Side-chain substitutions in a nanobody against an antibiotic biosynthesis monooxygenase

The target, from an unclassified Novosphingobium: MITEIATITVAAGSEEAFEVAMRNGGIAHLQACPGVGAVRFGRGVEDPSKFAFVVEWESLEAHGAVRDLESFRAFRAAMGTMTVGGAMEHFTLS

The starting nanobody: DVQLQESGGGLVQAGGSLRLSCAASGSIRSKYEVGWWRQAPGKEREFVARITISGSTKLADSVKGRFTISIDSAENTLALQMNRLKPEDTAVYYCFADLFPYYWGQGTQVTVSS

The two are predicted to dock like this:
């Protein structure tokens, strides 16, 4: 089990649309991926154009394996063209 | 916020080899995937190879068995080893990294003469 901490920045003016798209389908698509556990999603406090994803994965192998699956493609499609940047890291939290 | 710089392109005779490198700002291993696309004159950009954070690789059918993609974590670089080059491999090769959106380098020219 590993924890992904990711941030995604959206284009100015897209913040509400992005949040709606994620809460009304995008997160569910991500949760449908094999090897995904808990997913937490939230909007940045200091920078409202930034969003956080905290995702539990069974392994890095599981994370790599979903890239071509329909559930992950649907997650990515829900983001549309709203995203303009991102970062992610993985941790073993104890 | 990811910056990518390709190197290693050049002119080579058919049957020869080249090794492309891509230097990245930030950790290359912290990307969803990294890889290479290429664009020949007058053609659409086409997929060449990618490697994921788990080390899983995928190569286009046209380069399987000839090209190898790898990450050097110590040097924080992505590499593309290109063997048995053909004139149809002539293109500008672009490094990419995926963190929604895709980030692209400026490209390096590979020319394969017969």
């Amino acid at each position: 089990m590993i924890t992904e901490i990711a941030t995604i920045t959206v284009a100015a003016g897209s913040e509400e649309a992005f949040e709606v798209a994620m809460r009304n389908g995008g997160i569910a698509h991500l949760q449908a991926c094999p090897g995904v556990g808990a997913v937490r999603f939230g909007r940045g406090v200091e920078d409202p154009s930034k969003f956080a994803f905290v995702v539990e994965w069974e392994s890095l192998e599981a994370h790599g394996a979903v890239r071509d699956l329909e559930s992950f493609r649907a997650f990515r499609a829900a983001m549309g063209t709203m995203t303009v940047g991102g970062a992610m890291e993985h941790f073993t939290l104890s | 916020d990811v910056q990518l710089q390709e190197s290693g392109g050049g002119l080579v005779q058919a049957g020869g080899s080249l090794r492309l490198s891509c230097a990245a700002s930030g950790s290359i291993r912290s990307k969803y995937e990294v890889g290479w696309w290429r664009q020949a004159p007058g053609k659409e950009r086409e997929f060449v190879a990618r490697i994921t954070i788990s080390g899983s690789t995928k190569l286009a059918d046209s380069v399987k068995g000839r090209f190898t993609i790898s990450i050097d974590s110590a040097e924080n670089t992505l590499a593309l080893q290109m063997n048995r080059l053909k004139p149809e491999d002539t293109a500008v090769y672009y490094c990419f990294a995926d963190l929604f959106p895709y980030y692209w380098g400026q490209g390096t020219q590979v020319t394969v003469s017969s």

The site combined a helical surface, carrying target Leu60, His63, Arg67 and Arg76, with a strand running from Val84 through Met88. The nanobody's CDR1 and CDR2 loops lay mainly against the helical part, while CDR3 reached both. Residues are numbered sequentially along each chain, without an antibody numbering scheme.

Every structure here was computed, and every statement about binding rests on a predicted assessment of the interface, not a measurement. Each step was compared with the reference, the best design up to that point.

Step 1. We began with Phe100Ile in the binder's CDR3. The phenylalanine had packed against target Ile8, Phe72, Arg76 and Met79, with a backbone hydrogen bond to Gly85. The substitution seemed to leave predicted affinity lower, and it was dropped. The variant could not be placed reliably on the target. A shorter, branched side chain probably could not fill this largely hydrophobic patch as the ring had.

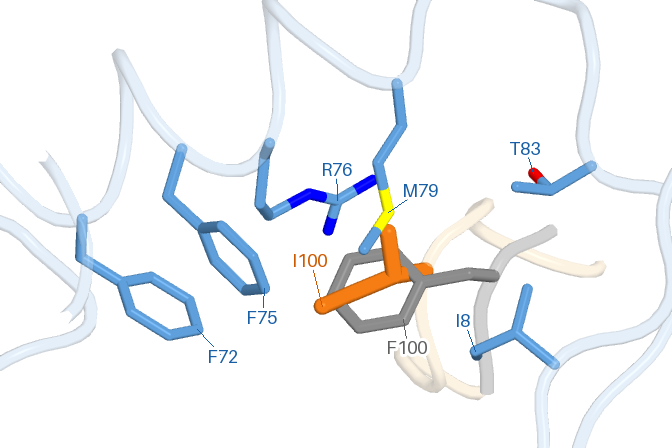
Phe100Ile near target Ile8, Phe72, Arg76 and Met79, with the old side chain gray, the new one orange and target residues blue. Only one of the repeated predictions is pictured each time, with dashes for its possible hydrogen bonds; a bond that most other predictions lack is treated as absent in the text.

Step 2. Glu33Leu changed a CDR1 residue that lay against target Arg67 and formed a salt bridge with it. With this substitution applied, binding was predicted to go down, so Glu33 stayed. No trustworthy arrangement of the complex emerged. Leucine offers similar bulk without charge, which suggested that the charge pairing mattered.

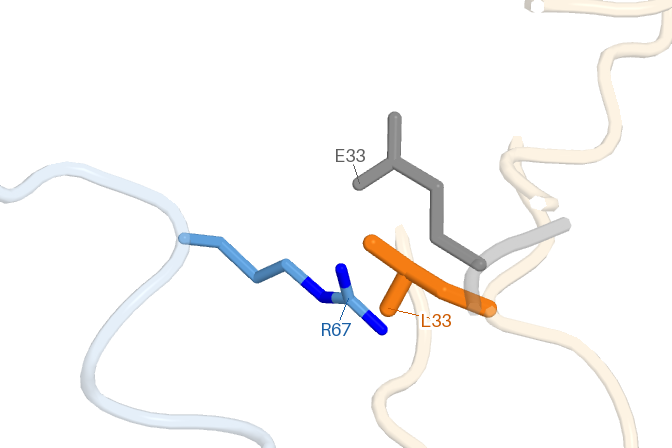
Glu33Leu beside target Arg67.

Step 3. Tyr32Trp enlarged a CDR1 ring that rested on target His63 and Met88. In silico, the variant's affinity was on par with the reference, which we kept. Tryptophan retained those contacts and also reached target Phe72. There was apparently room for a larger ring, but little to gain from it.

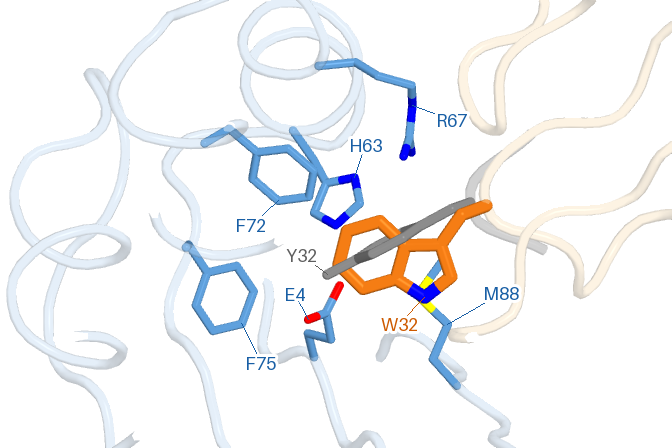
Tyr32Trp among target His63, Phe72 and Met88.

Step 4. Next came Asp98Thr in CDR3, where the aspartate formed salt bridges with target Arg67 and Arg76. This substitution weakened predicted affinity and was set aside. How the variant would sit on the target was uncertain. Threonine can hydrogen-bond, but a neutral hydroxyl was probably a poor replacement for a carboxylate between arginines.

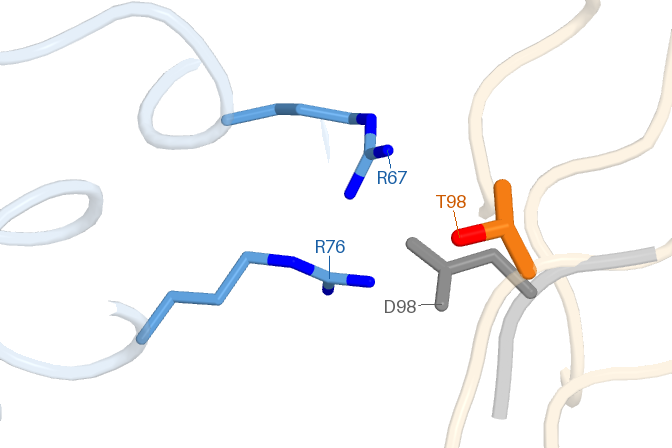
Asp98Thr near target Arg67 and Arg76, with the variant superimposed on the earlier design's pose.

Step 5. Ser54Gly removed a CDR2 side chain that had packed against target Leu60. With it, the modelled binder held the target far more firmly, and this design became the reference. Glycine only grazed target Leu60, Glu61 and Gly64, and binder Glu33 lost its packing against Arg67. Added contact could not explain the gain; perhaps glycine relieved crowding against the helix or let the loop bend more comfortably.

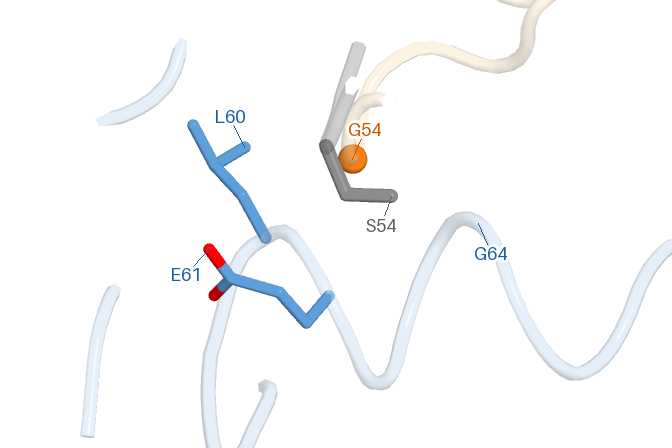
Ser54Gly facing target Leu60, Glu61 and Gly64.

Step 6. Ser30Phe and Tyr103Ala came together. In CDR1, Ser30 had brushed target Met88; in CDR3, Tyr103 had hydrogen-bonded to the backbone of target Val84. The pair appeared to leave predicted affinity lower, and neither was kept. Phe30 packed on Leu60, and binder Phe100 gained a backbone hydrogen bond to Thr83, but Ala103 made no lasting contact. Binder Tyr32 also lost its hold on target Glu4, His63 and Met88. Those losses may have outweighed the gains, though neither substitution could be blamed alone.

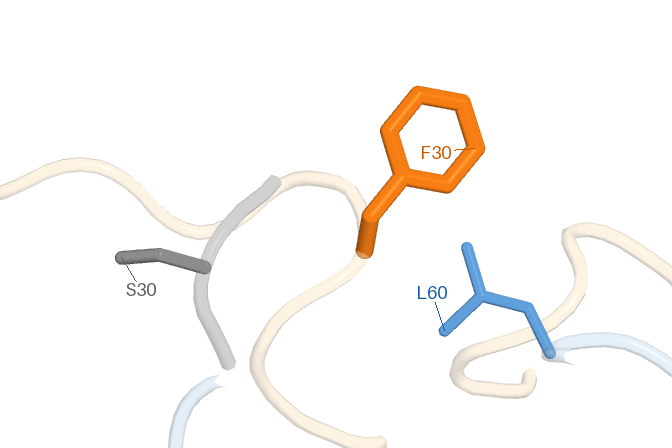
Ser30Phe near target Leu60, with the old binder superimposed on the new pose.

Step 7. Leu99Phe altered a CDR3 residue that lay on target Gly86 and Ala87, its backbone hydrogen-bonded to that of Gly86. Once the substitution was made, computed binding fell steeply, so the leucine remained. Phenylalanine kept the packing and reached Met88, but the backbone bond disappeared. Binder Tyr32 meanwhile traded its hydrogen bond to Glu4 for contact with Phe72. The bulkier ring may have pushed the loop out of line with the target strand.

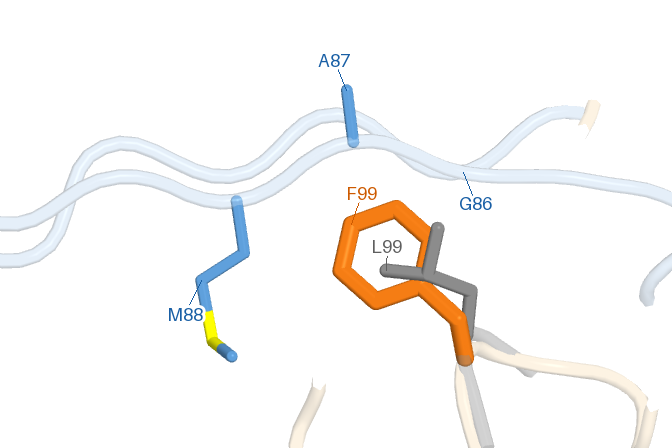
Leu99Phe along target Gly86, Ala87 and Met88.

Step 8. Tyr102Phe took the hydroxyl off a CDR3 ring that packed against target Arg76. The variant's computed affinity declined sharply relative to the reference, and we kept the tyrosine. The new ring still lay on Arg76, and binder Glu33 regained its packing on Arg67, so the contacts did not explain the drop. The hydroxyl may have suited the polar surroundings of these arginines.

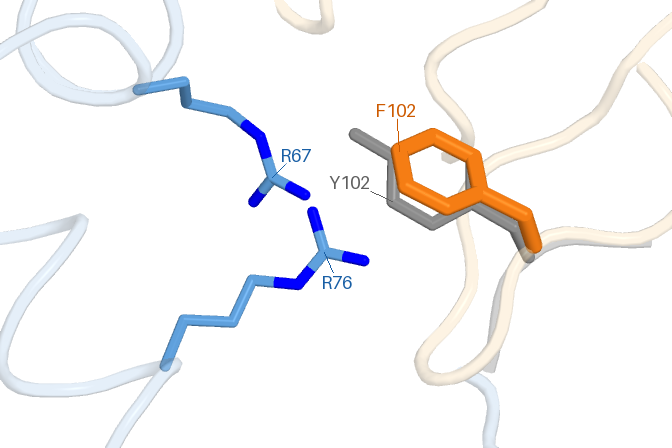
Tyr102Phe beside target Arg67 and Arg76.

Step 9. With Tyr32Leu we returned to CDR1. In the current reference, the tyrosine hydrogen-bonded to target Glu4 and packed on His63, Arg67 and Met88. The substitution improved predicted affinity and was carried forward alongside Gly54.

Leucine kept only His63 and Met88, but Arg67 gained packing from binder Glu33 and a hydrogen bond from binder Tyr102. Elsewhere, binder Ile53 left Met88 and His90, and Tyr102 came off Arg76. Since tryptophan had brought no benefit, a ring seemed unnecessary here, and the smaller leucine may have let its neighbours settle around Arg67.

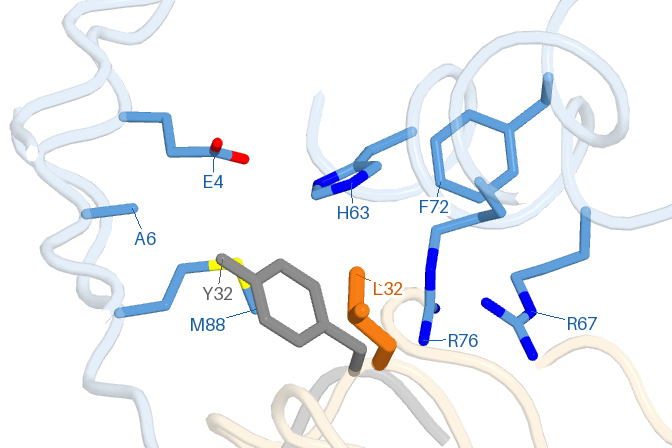
Tyr32Leu among target Glu4, His63, Arg67 and Met88.

Step 10. Gly54Val put a branched side chain where the binder's glycine skimmed target Leu60 and Glu61. In the model, this binder held the target far less firmly, and glycine stayed. Valine packed on Leu60, Glu61 and Gly64, while binder Thr52 lost contact with Gly64 and Arg67. As with the original serine, a side chain here probably kept the rest of CDR2 from lying close to the helix.

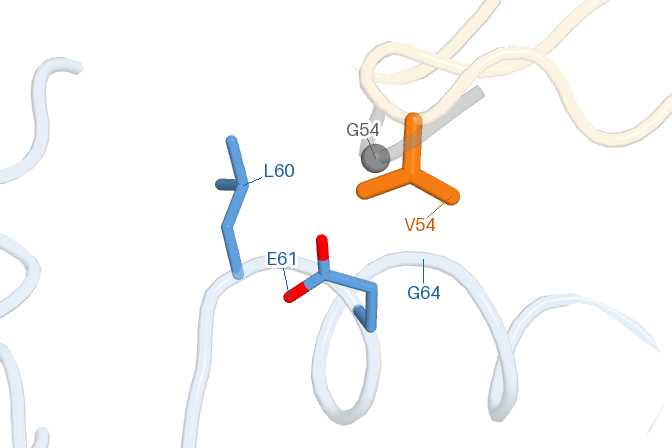
Gly54Val facing target Leu60, Glu61 and Gly64.

Step 11. Ile53Asn changed the neighbouring CDR2 residue, which packed on target Leu60 and His63 and shared a backbone hydrogen bond with Gly64. Predicted affinity seemed to end up lower, and the reference stood. Asparagine hydrogen-bonded to His63 but gave up the isoleucine's interactions. Binder Leu32 also left His63, and binder Lys58 came near the like charge of target Arg73. A polar amide apparently could not replace hydrophobic packing on this face of the helix.

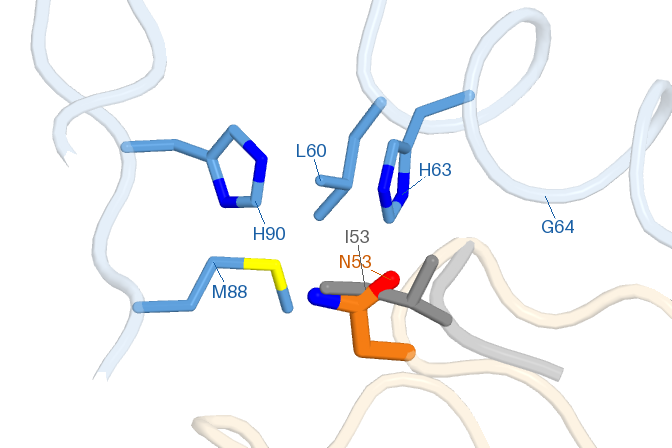
Ile53Asn near target Leu60, His63 and Gly64.

Step 12. Asp98Arg reversed the charge of the binder residue that bridged target Arg67 and Arg76. With that change, binding was expected to go down a long way, and it was discarded. No dependable binding geometry was found. Removing the negative charge had already been costly with threonine, and arginine probably added repulsion.

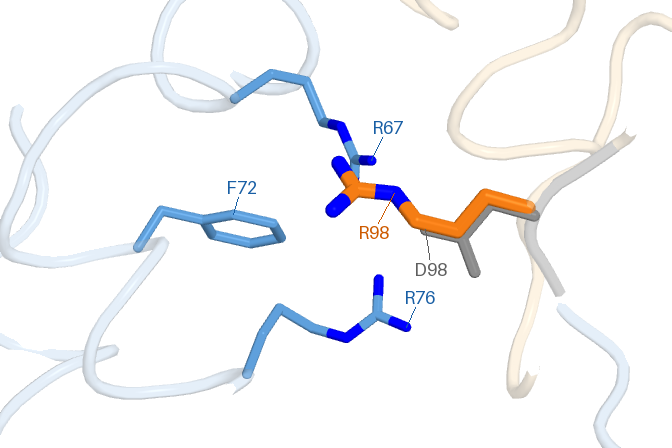
Asp98Arg near target Arg67, Phe72 and Arg76, with the variant superimposed on the earlier design's pose.

Step 13. Ile53Val and Pro101Asn were made together. Binder Ile53 lay on target Leu60 and His63, backbone-bonded to Gly64, while Pro101 in CDR3 rested on target Val84. In silico, affinity improved over the reference, and both substitutions were carried forward.

Valine preserved the isoleucine's interactions and added Met88. Asparagine kept the packing on Val84 and hydrogen-bonded to its backbone. Binder Phe100 shifted too, losing Arg76 and its Gly85 bond while gaining Ala6, Gly86 and a backbone hydrogen bond to Thr83; binder Leu32 slipped off His63. Unlike proline, asparagine can donate hydrogen bonds, which may have helped CDR3 fit the strand, but its contribution could not be separated from valine's.

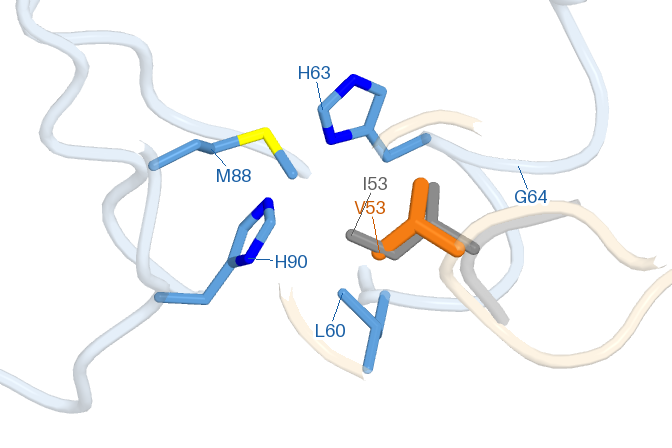
Ile53Val among target Leu60, His63, Gly64 and Met88.

Step 14. Tyr102Arg replaced a binder tyrosine that by now only lightly touched target Arg67 and Arg76. It greatly weakened predicted affinity and was not retained. The new arginine sat near Arg67, suggesting charge repulsion. Despite some new contacts, binder Lys58 lost a salt bridge to Asp68, Val53 left Met88, and Leu99 left Ala87. Repulsion could not account for the earlier phenylalanine result, though both variants lacked tyrosine's hydroxyl.

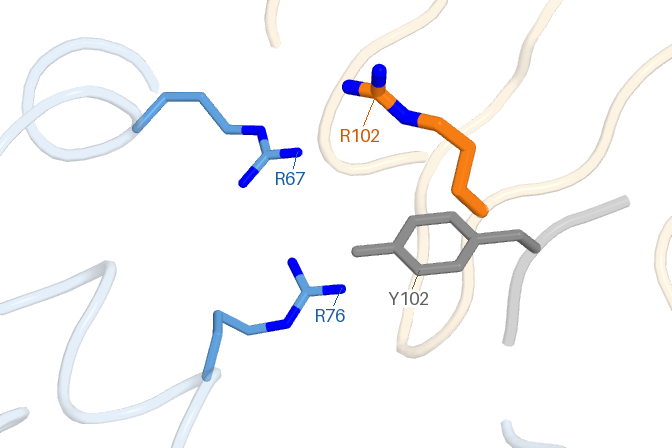
Tyr102Arg beside target Arg67 and Arg76.

Step 15. Leu99Phe and Phe100Leu swapped adjacent CDR3 side chains. Leu99 had lain on target Gly86 and Ala87, backbone-bonded to Gly86; Phe100 had packed on Ala6, Ile8 and Gly86, with a backbone hydrogen bond to Thr83. With the swap, the binder was predicted to hold the target much less firmly, so the reference was unchanged. Its position on the target was unresolved. Leu99Phe alone had been very costly in an earlier design, leaving the share of Phe100Leu unknown.

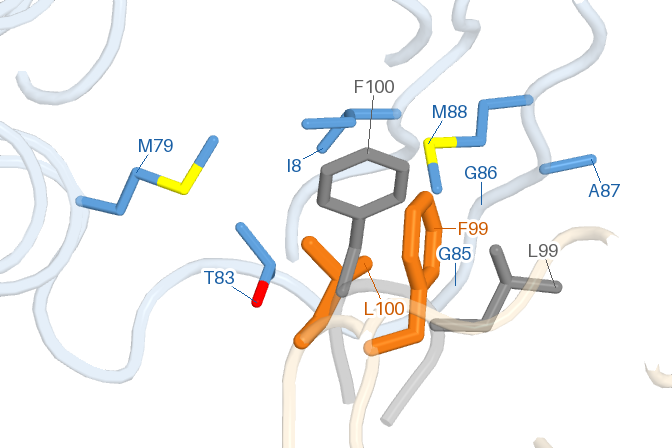
Leu99Phe and Phe100Leu near target Ile8, Thr83, Gly86 and Ala87.

Step 16. Gly54Val was paired with Phe100Ser. The binder's glycine had skimmed target Leu60 and Glu61, and its phenylalanine had contacted Ala6, Ile8, Thr83 and Gly86. Together they appeared to leave computed affinity far lower, and both were dropped. Again there was no convincing model of the complex. A small polar serine would probably leave the hydrophobic patch uncovered, but the valine had already done great harm alone and might have sufficed.

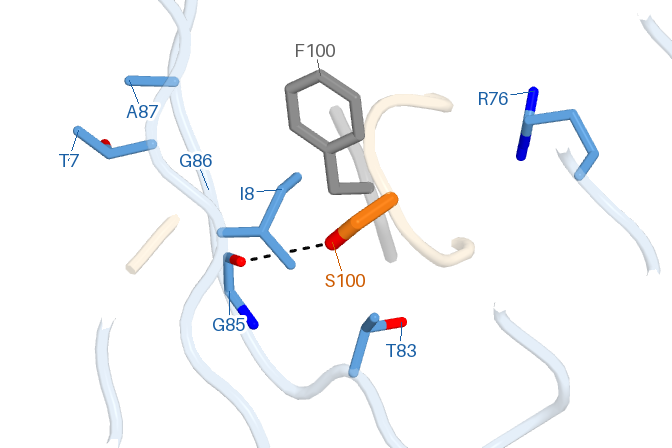
Phe100Ser near target Ile8, Thr83, Gly86 and Ala87.

Step 17. Ser56Thr added a methyl group to a CDR2 residue with no persistent target contact. With it applied, predicted binding stayed roughly flat, and the serine was kept. Threonine made no steady contact either, so this position probably contributed little to the interface.

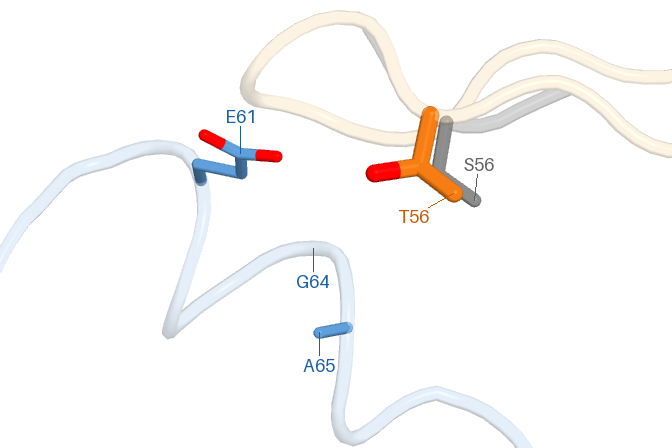
Ser56Thr with target Glu61, Gly64 and Ala65.

The best design overall was the one from step 13, carrying Tyr32Leu, Ile53Val, Ser54Gly and Pro101Asn. It had a confidently modelled interface and was predicted to bind far better than the starting nanobody.

Its sequence was: DVQLQESGGGLVQAGGSLRLSCAASGSIRSKLEVGWWRQAPGKEREFVARITVGGSTKLADSVKGRFTISIDSAENTLALQMNRLKPEDTAVYYCFADLFNYYWGQGTQVTVSS

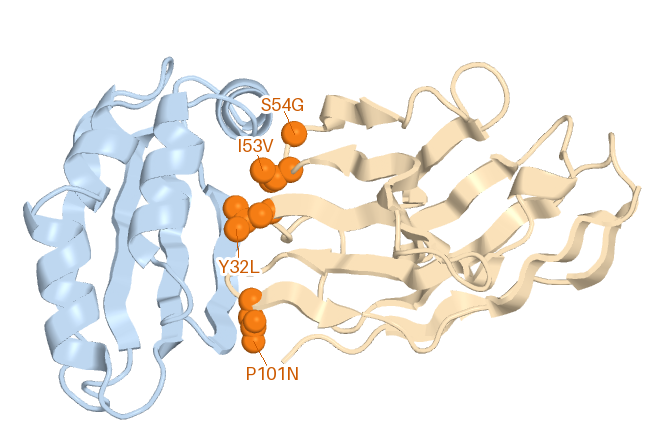
The final complex, with the target pale blue, the binder pale orange and the side chains that differ from the start as orange spheres.

So what did this target want from a binder? Around target Arg67 and Arg76, the predictions favored negative charge: Glu33 paired with Arg67, and Asp98 with both arginines. Tyrosine at nearby binder position 102 was preferred to phenylalanine or arginine. Binder Arg50 and Lys58 met target Asp68, although neither was varied.

Along the target strand, the predictions favored backbone hydrogen bonds combined with well-fitted packing: Leu99 on Gly86 and Ala87, the ring of Phe100 against Ala6 and Ile8, and Asn101 on Val84, the last tested only together with Val53. Near target Leu60, His63 and Met88, they favored compact hydrophobic side chains, with leucine at binder position 32 and valine or isoleucine at 53, followed by glycine at 54 against the helix.

The things to avoid, by these predictions, were removing the binder's acidic groups or placing positive charge by the target's arginines, a polar residue at 53, a side chain at 54, a bulky ring at 99, and loss of the ring at 100.